The target is a bacterial T9SS type A sorting domain-containing protein.

Target sequence: MNWFPDKKAEWEDYITGVSQKHPRTVATGFVLEQNYPNPFNPSTSIAFALAKTGEVRLEIYNALGQRLATLVNGKLPAGQHQVVWDAQNVPSGIYFYKLEAGAYQQTRKMILMK

Starting minibinder sequence: SVVKVKLVEKLDGLSREEAEKLIRKLSREYKNASESEIEKLVSRFRTIAEEGGVDLITAIMMVMGEELDPDGDFDIVFNKDENRLYFINRND

A model of the two together, with the target as the first chain:
Amino acid sequence: MNWFPDKKAEWEDYITGVSQKHPRTVATGFVLEQNYPNPFNPSTSIAFALAKTGEVRLEIYNALGQRLATLVNGKLPAGQHQVVWDAQNVPSGIYFYKLEAGAYQQTRKMILMK
Amino acid sequence: SVVKVKLVEKLDGLSREEAEKLIRKLSREYKNASESEIEKLVSRFRTIAEEGGVDLITAIMMVMGEELDPDGDFDIVFNKDENRLYFINRND
Repeated sequence: MNWFPDKKAEWEDYITGVSQKHPRTVATGFVLEQNYPNPFNPSTSIAFALAKTGEVRLEIYNALGQRLATLVNGKLPAGQHQVVWDAQNVPSGIYFYKLEAGAYQQTRKMILMK
Repeated sequence: SVVKVKLVEKLDGLSREEAEKLIRKLSREYKNASESEIEKLVSRFRTIAEEGGVDLITAIMMVMGEELDPDGDFDIVFNKDENRLYFINRND
């Protein structure tokens, strides 16, 4: 991809061998999707896919890094998952959701516009 | 394709100097951030980590997520066992 620098960090290619439904999960064991709608008011859906059954945690943070909610905390089967966050009691602004599965974690931004 | 950025230090206990090195490495790779901009970024993620209580990598990703991937071309993922940051092409 073009905006990554010419200078190379250490590179490792991963073999992609996931289910036909979720091809990008093989490298990290999950795919975390952008929330929809985004921006949102006051509810948004967060979807993710797991390559295999395992312990998963999905948390919501504000722009100051304070945890506001834990939407998922427990064992989930492989496949597609979806949860809803209802942000009625917090102000408009930037929020983040973090998914942890196994050794991997990913954080994405979402925008609440009431 | 997968692009790796290896983090050689433990998540906990990154000194200001080590955090600054990480931000400079990441910023140089696609932004050429000035010294002033880097100090602002370091100050922001330290505040988030200290006040919010998130781990340092999460704080860095909150601050730099848009800077690292402004077009949304990559999934940016951290492996805590390897202490490595991965950039996974969403469109390739």

All structures and effects described here are computed predictions, and none has been confirmed by experiment.

The first candidate changes the binder's Thr58 to Leu, and predicted binding is much weaker. In the starting design, which is the current lead, this threonine in the third helix rests against the target's Lys98. With leucine, the binder can no longer be placed reliably, perhaps because the spot needs a small, polar side chain.

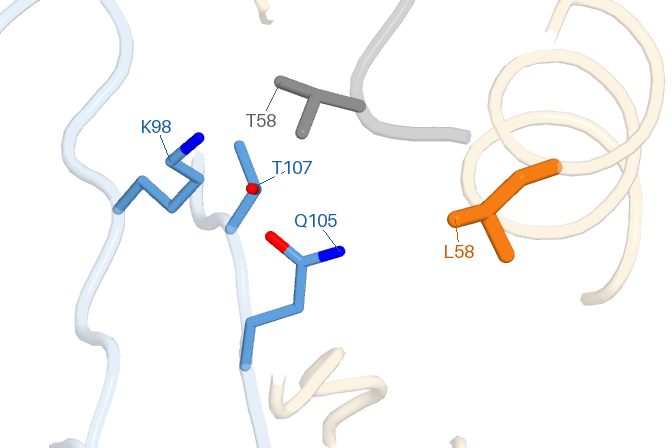
Thr58 to Leu near the target's Lys98, Gln105 and Thr107, with the old side chain gray, the new one orange and target residues blue. Each close-up shows one of several predicted models, with close polar atoms joined by dashes; a bond that most other predictions lack is treated as absent in the text.

Mutating Ile48 to Ala together with Ile76 to Val has a large negative predicted effect. Ile48, in the second helix, lies against the target's Leu64, while Ile76, in the second strand, only grazes its Gln105 and Gln106. Docking becomes uncertain. Lost hydrophobic contact is a plausible cause, but the mutations cannot be judged separately.

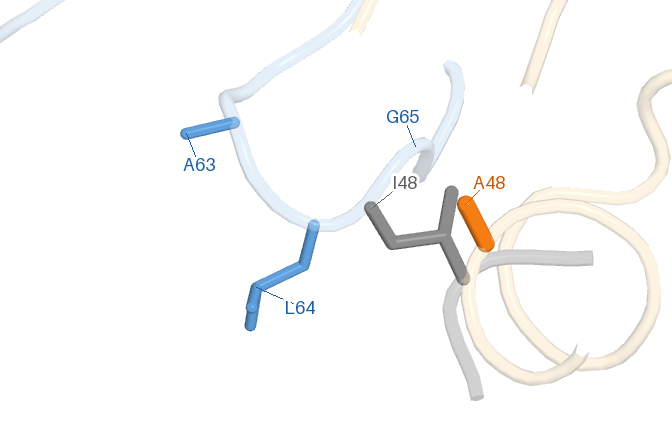
Ile48 to Ala beside the target's Ala63, Leu64 and Gly65.

With Met61 to Gln, in the third helix, predicted binding is about the same. Methionine has no consistent partner, whereas glutamine hydrogen-bonds to the target's Gln105 and Thr107. The binder shifts, gaining some contacts elsewhere but losing others with the target's Tyr14, Thr28 and Tyr61. These changes may cancel, and Met61 stays.

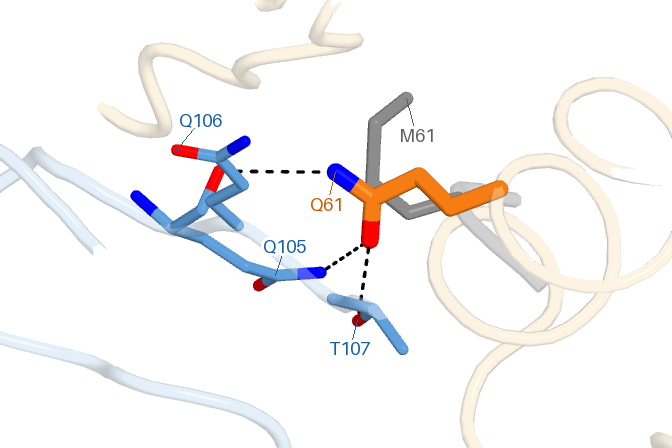
Met61 to Gln with the target's Gln105, Gln106 and Thr107.

Phe87 to Trp makes predicted binding far weaker. The phenylalanine, in the third strand, sits against the target's Phe4, and the mutant has no dependable docked position. The larger double ring may not fit.

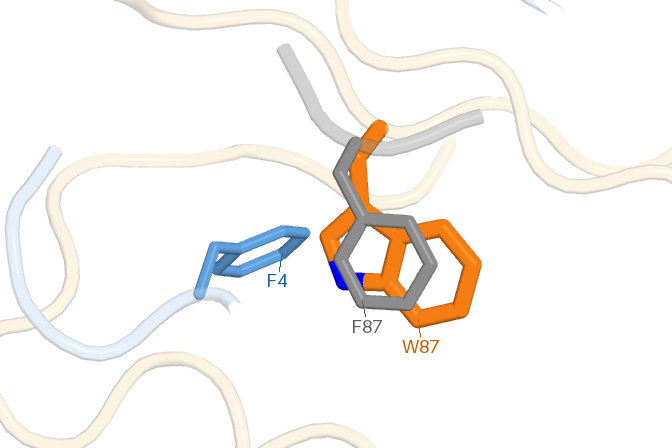
Phe87 to Trp next to the target's Phe4.

For Phe87 to His, the predicted effect is also strongly negative. The ring that meets the target's Phe4 becomes smaller and more polar, and placement is again uncertain. Both results suggest that this position needs phenylalanine's particular size and nonpolar character.

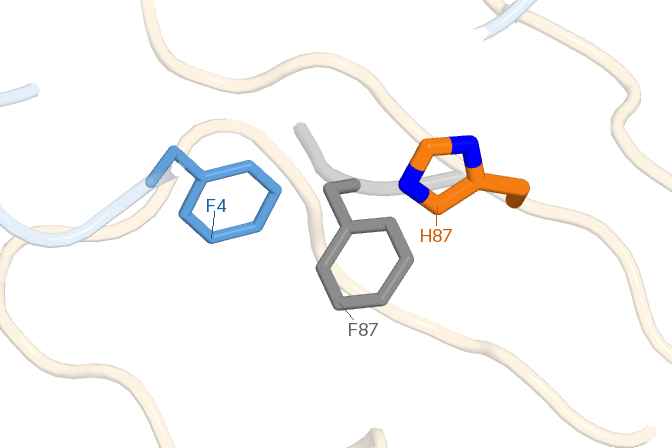
Phe87 to His next to the target's Phe4.

Combining Ile76 to Val with Phe78 to Tyr probably weakens predicted binding. Both second-strand positions keep their contacts: residue 76 remains marginal, and residue 78 still leans on the target's Gln105 and shares a backbone hydrogen bond with it. The binder moves and its Val2 leaves the target's Tyr14, but the local contacts offer no explanation.

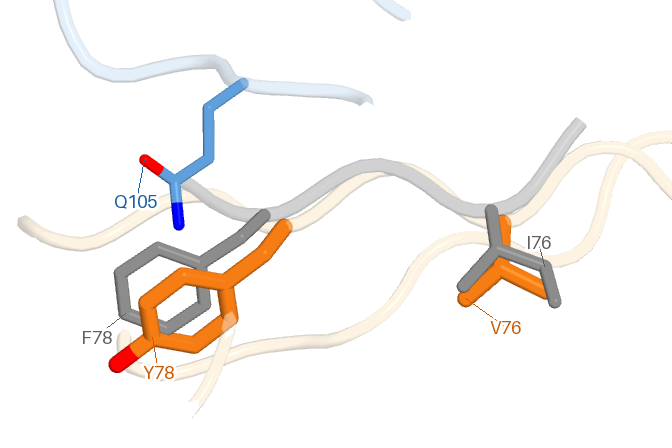
Phe78 to Tyr and Ile76 to Val near the target's Gln105.

When Asp75 to Glu accompanies Ile76 to Val, predicted binding is much weaker. Asp75, also in the second strand, forms a salt bridge with the target's Arg108, and the mutant finds no clear binding position. Glutamate's extra length could misplace the charge, though Val76 may contribute.

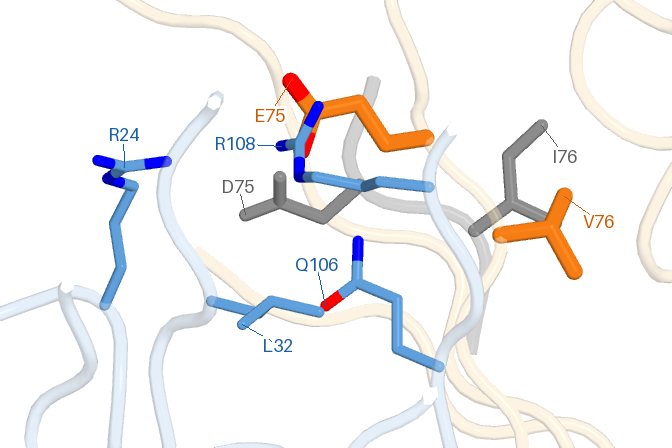
Asp75 to Glu and Ile76 to Val with the target's Arg24, Gln106 and Arg108.

Ile57 to Arg has a sharply negative predicted effect. This third-helix isoleucine only brushes the target's Gln105, so lost contact hardly explains why docking becomes unreliable. Its shape may instead help organize the binder itself.

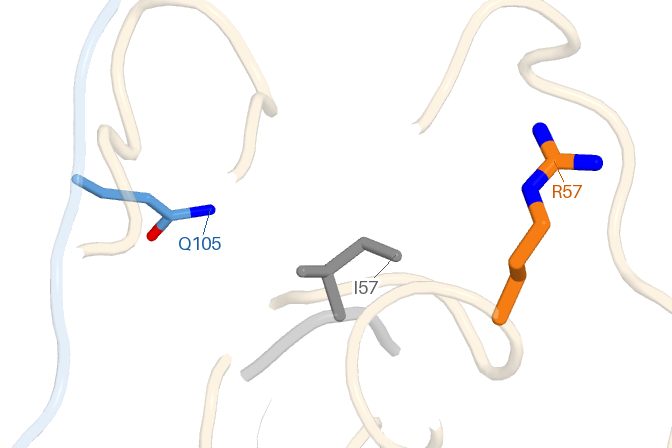
Ile57 to Arg near the target's Gln105.

Predicted binding is weaker with Val77 to Ile. From the second strand, valine nestles among the target's Thr28, Phe30, Tyr104 and Gln106. Isoleucine loses Thr28, and the binder shifts. Despite some new third-helix contacts, the salt bridge from the binder's Glu66 to the target's Lys109 breaks, so the added bulk may cost more than it brings here.

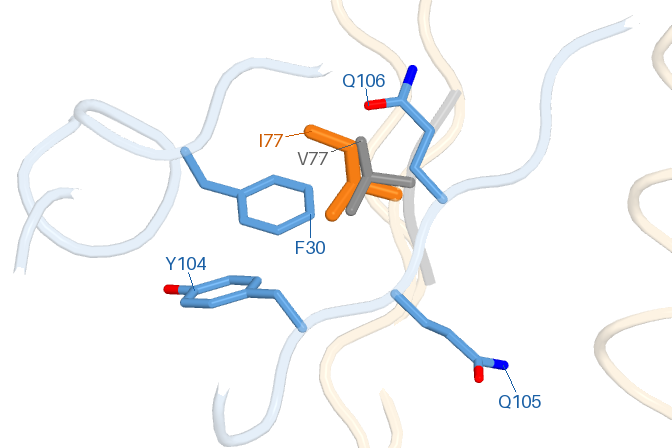
Val77 to Ile among the target's Phe30, Tyr104 and Gln106.

Changing Arg84 to Pro gives far weaker predicted binding. The arginine has no lasting target contact, yet the mutant cannot be docked with confidence. Proline lacks a backbone amide hydrogen and restricts backbone angles, so it may distort the third strand, where it sits.

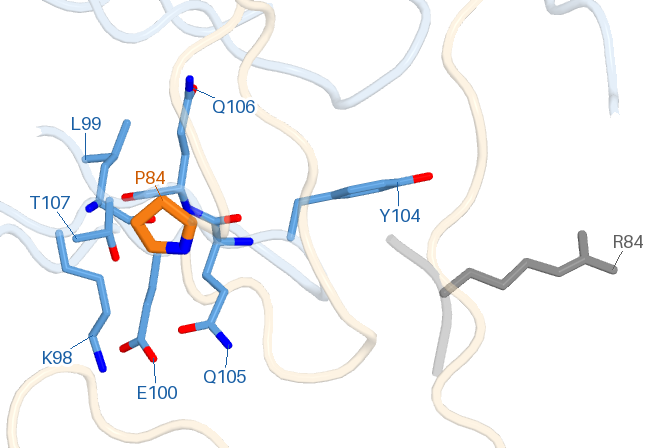
Arg84 to Pro, shown with target residues including Lys98, Glu100 and Tyr104.

Glu51 to Lys, in the second helix, makes predicted binding stronger. Glutamate only skims the target's Leu64 and Gln66, and lysine has no regular partner. The binder repositions, and its Glu66 no longer lies against the target's Lys109. The contacts do not explain the gain, although the charge reversal could act indirectly. This candidate becomes the current lead.

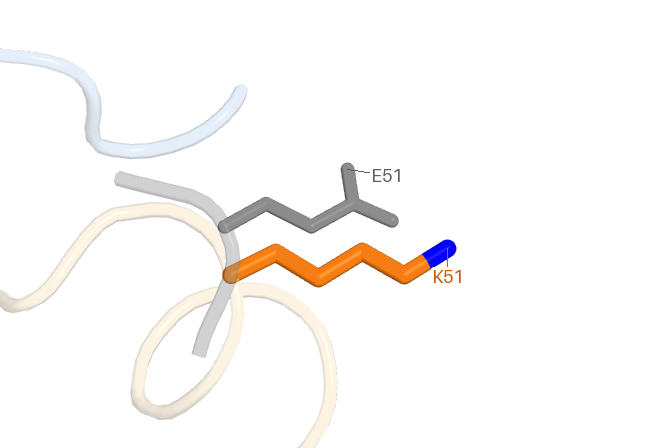
Glu51 to Lys, with no target residue close enough to be drawn.

Against this lead, the predicted effect of Asn79 to Gly is strongly negative. Asn79, in the second strand, both touches and hydrogen-bonds to the target's Tyr104. Glycine leaves the binder without a well-defined position, plausibly because those side-chain interactions vanish and the strand loosens.

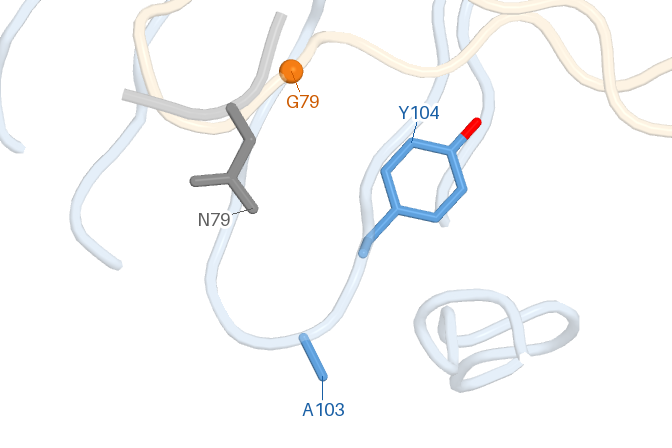
Asn79 to Gly beside the target's Ala103 and Tyr104.

Pairing Phe78 to Tyr with Asn79 to Asp leaves predicted binding much weaker. Tyr78 preserves the contacts with the target's Gln105. Asp79 still touches the target's Tyr104 but loses the hydrogen bond, and the shifted binder gives up contacts with its Thr28. This fits a need for asparagine's amide, although Tyr78 may share responsibility.

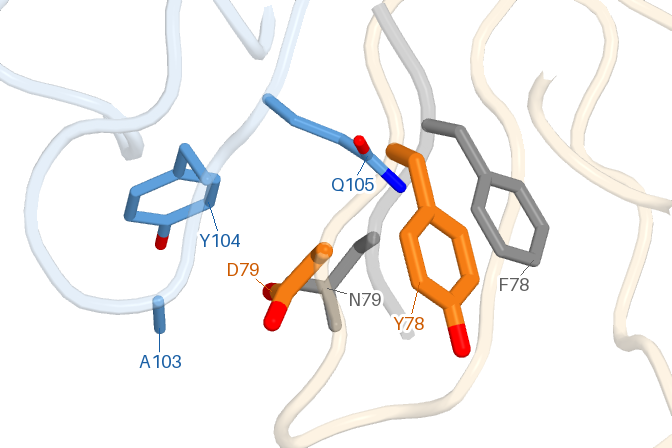
Phe78 to Tyr and Asn79 to Asp with the target's Ala103, Tyr104 and Gln105.

On its own, Asp75 to Glu greatly weakens predicted binding. In the current lead, aspartate forms salt bridges with the target's Arg24 and Arg108 and a hydrogen bond with its Gln106. Glutamate carries the same charge, yet docking turns uncertain, suggesting that this network depends on the shorter reach.

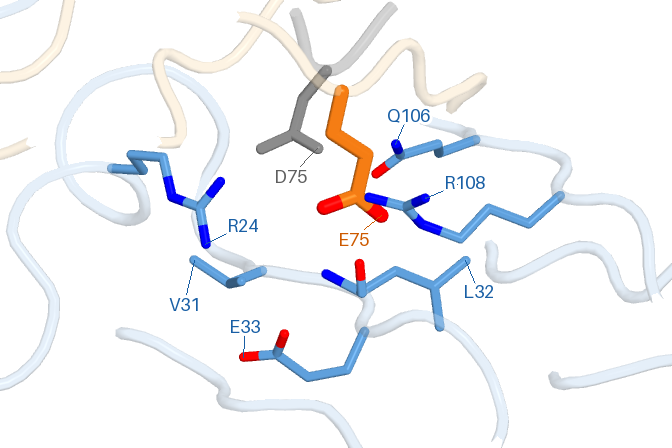
Asp75 to Glu among the target's Arg24, Gln106 and Arg108.

Gly65 to Val with Val77 to Ile has a positive predicted effect. In the third helix, Val65 reaches the target's Phe96, where glycine had no stable contact. Ile77 keeps valine's contacts with the target's Thr28, Tyr104 and Gln106. As the binder shifts, its Arg44 and Gly52 hydrogen-bond to the target backbone at Ala63 and Leu64, and its Val5 meets the target's Tyr14. The binder's Asp55 escapes the like charge of the target's Glu100, though hydrogen bonds to the target's Gln105 are lost.

Since Ile77 alone was unfavorable in an earlier lead, the new hydrophobic contact at Val65 is a tempting explanation, but Val65 is never tested alone. Both mutations join Lys51 in the current lead.

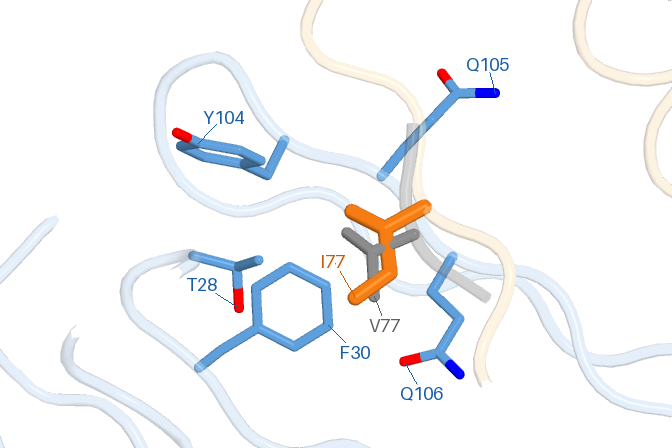
Val77 to Ile among the target's Thr28, Tyr104 and Gln106.

With Ile57 to Leu, predicted binding is far weaker. Leucine makes fuller contact with the target's Gln105, but the binder's neighboring Thr58 stops resting on the target's Lys98. As with arginine, departing from isoleucine's shape may unsettle this part of the helix.

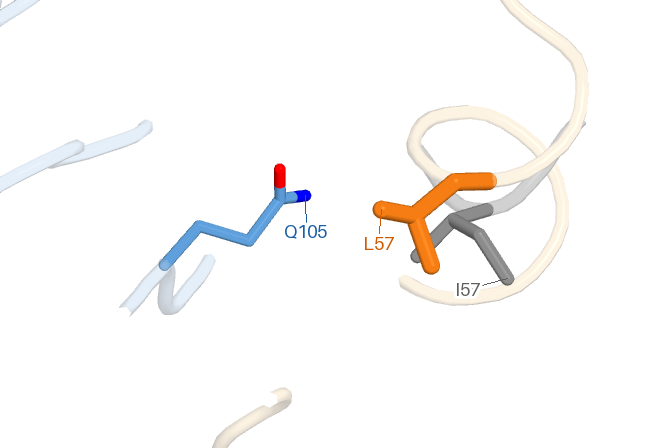
Ile57 to Leu near the target's Gln105.

Lys25 to Glu plus Glu66 to Gly produces a large negative predicted effect. Lys25, in the first helix, is at the fringe of the target's Phe4, while Glu66 lies against its Phe96. No reliable complex emerges. Glycine removes that contact and could destabilize the third helix, but the charge reversal may matter too.

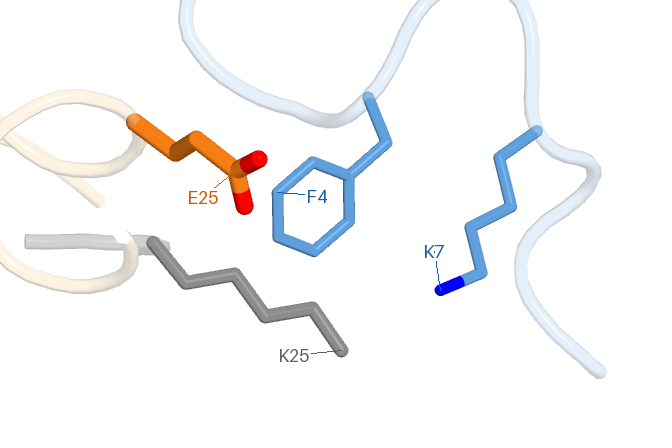
Lys25 to Glu near the target's Phe4 and Lys7.

The best design overall carries Glu51 to Lys, Gly65 to Val and Val77 to Ile. Its interface is modelled with confidence, and its predicted binding is much stronger than the starting design's.

Final sequence: SVVKVKLVEKLDGLSREEAEKLIRKLSREYKNASESEIEKLVSRFRTIAEKGGVDLITAIMMVMVEELDPDGDFDIIFNKDENRLYFINRND

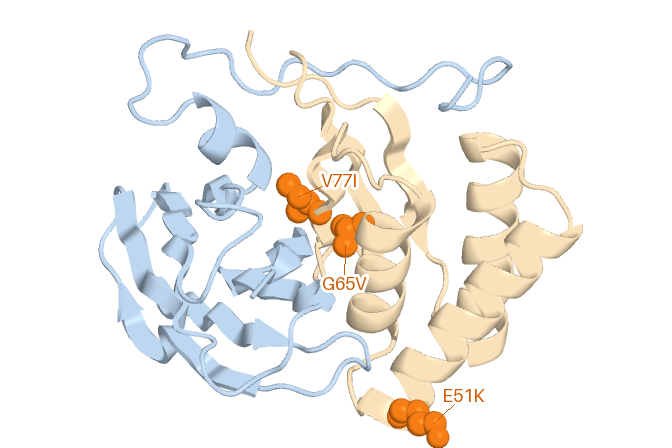
The final complex, with the target pale blue, the binder pale orange and the mutated side chains as orange spheres.

The predictions favor a binder whose second strand runs along the target's Ala103 to Arg108, held by backbone hydrogen bonds from binder residues 78 and 80. That strand needs the short acid Asp75 for the target's Arg24 and Arg108, a branched hydrophobic residue at 77 near its Thr28 and Tyr104, and the amide of Asn79 for its Tyr104.

In the third helix, the favored design sets the small, polar Thr58 and acidic Asp55 against the target's Lys98, and covers its Phe96 with Met62, Val65 and Glu66. The binder's Phe87 meets the target's aromatic N-terminal residues, initially Phe4 and finally Trp3. Lysine is preferred over glutamate at binder position 51, despite lacking a steady partner.

The predictions argue against lengthening the binder's Asp75, putting leucine at 58 or proline at 84, and replacing Ile57, Asn79 or Phe87, even with similar residues. A new contact appears to help only when the surrounding interface can accommodate it.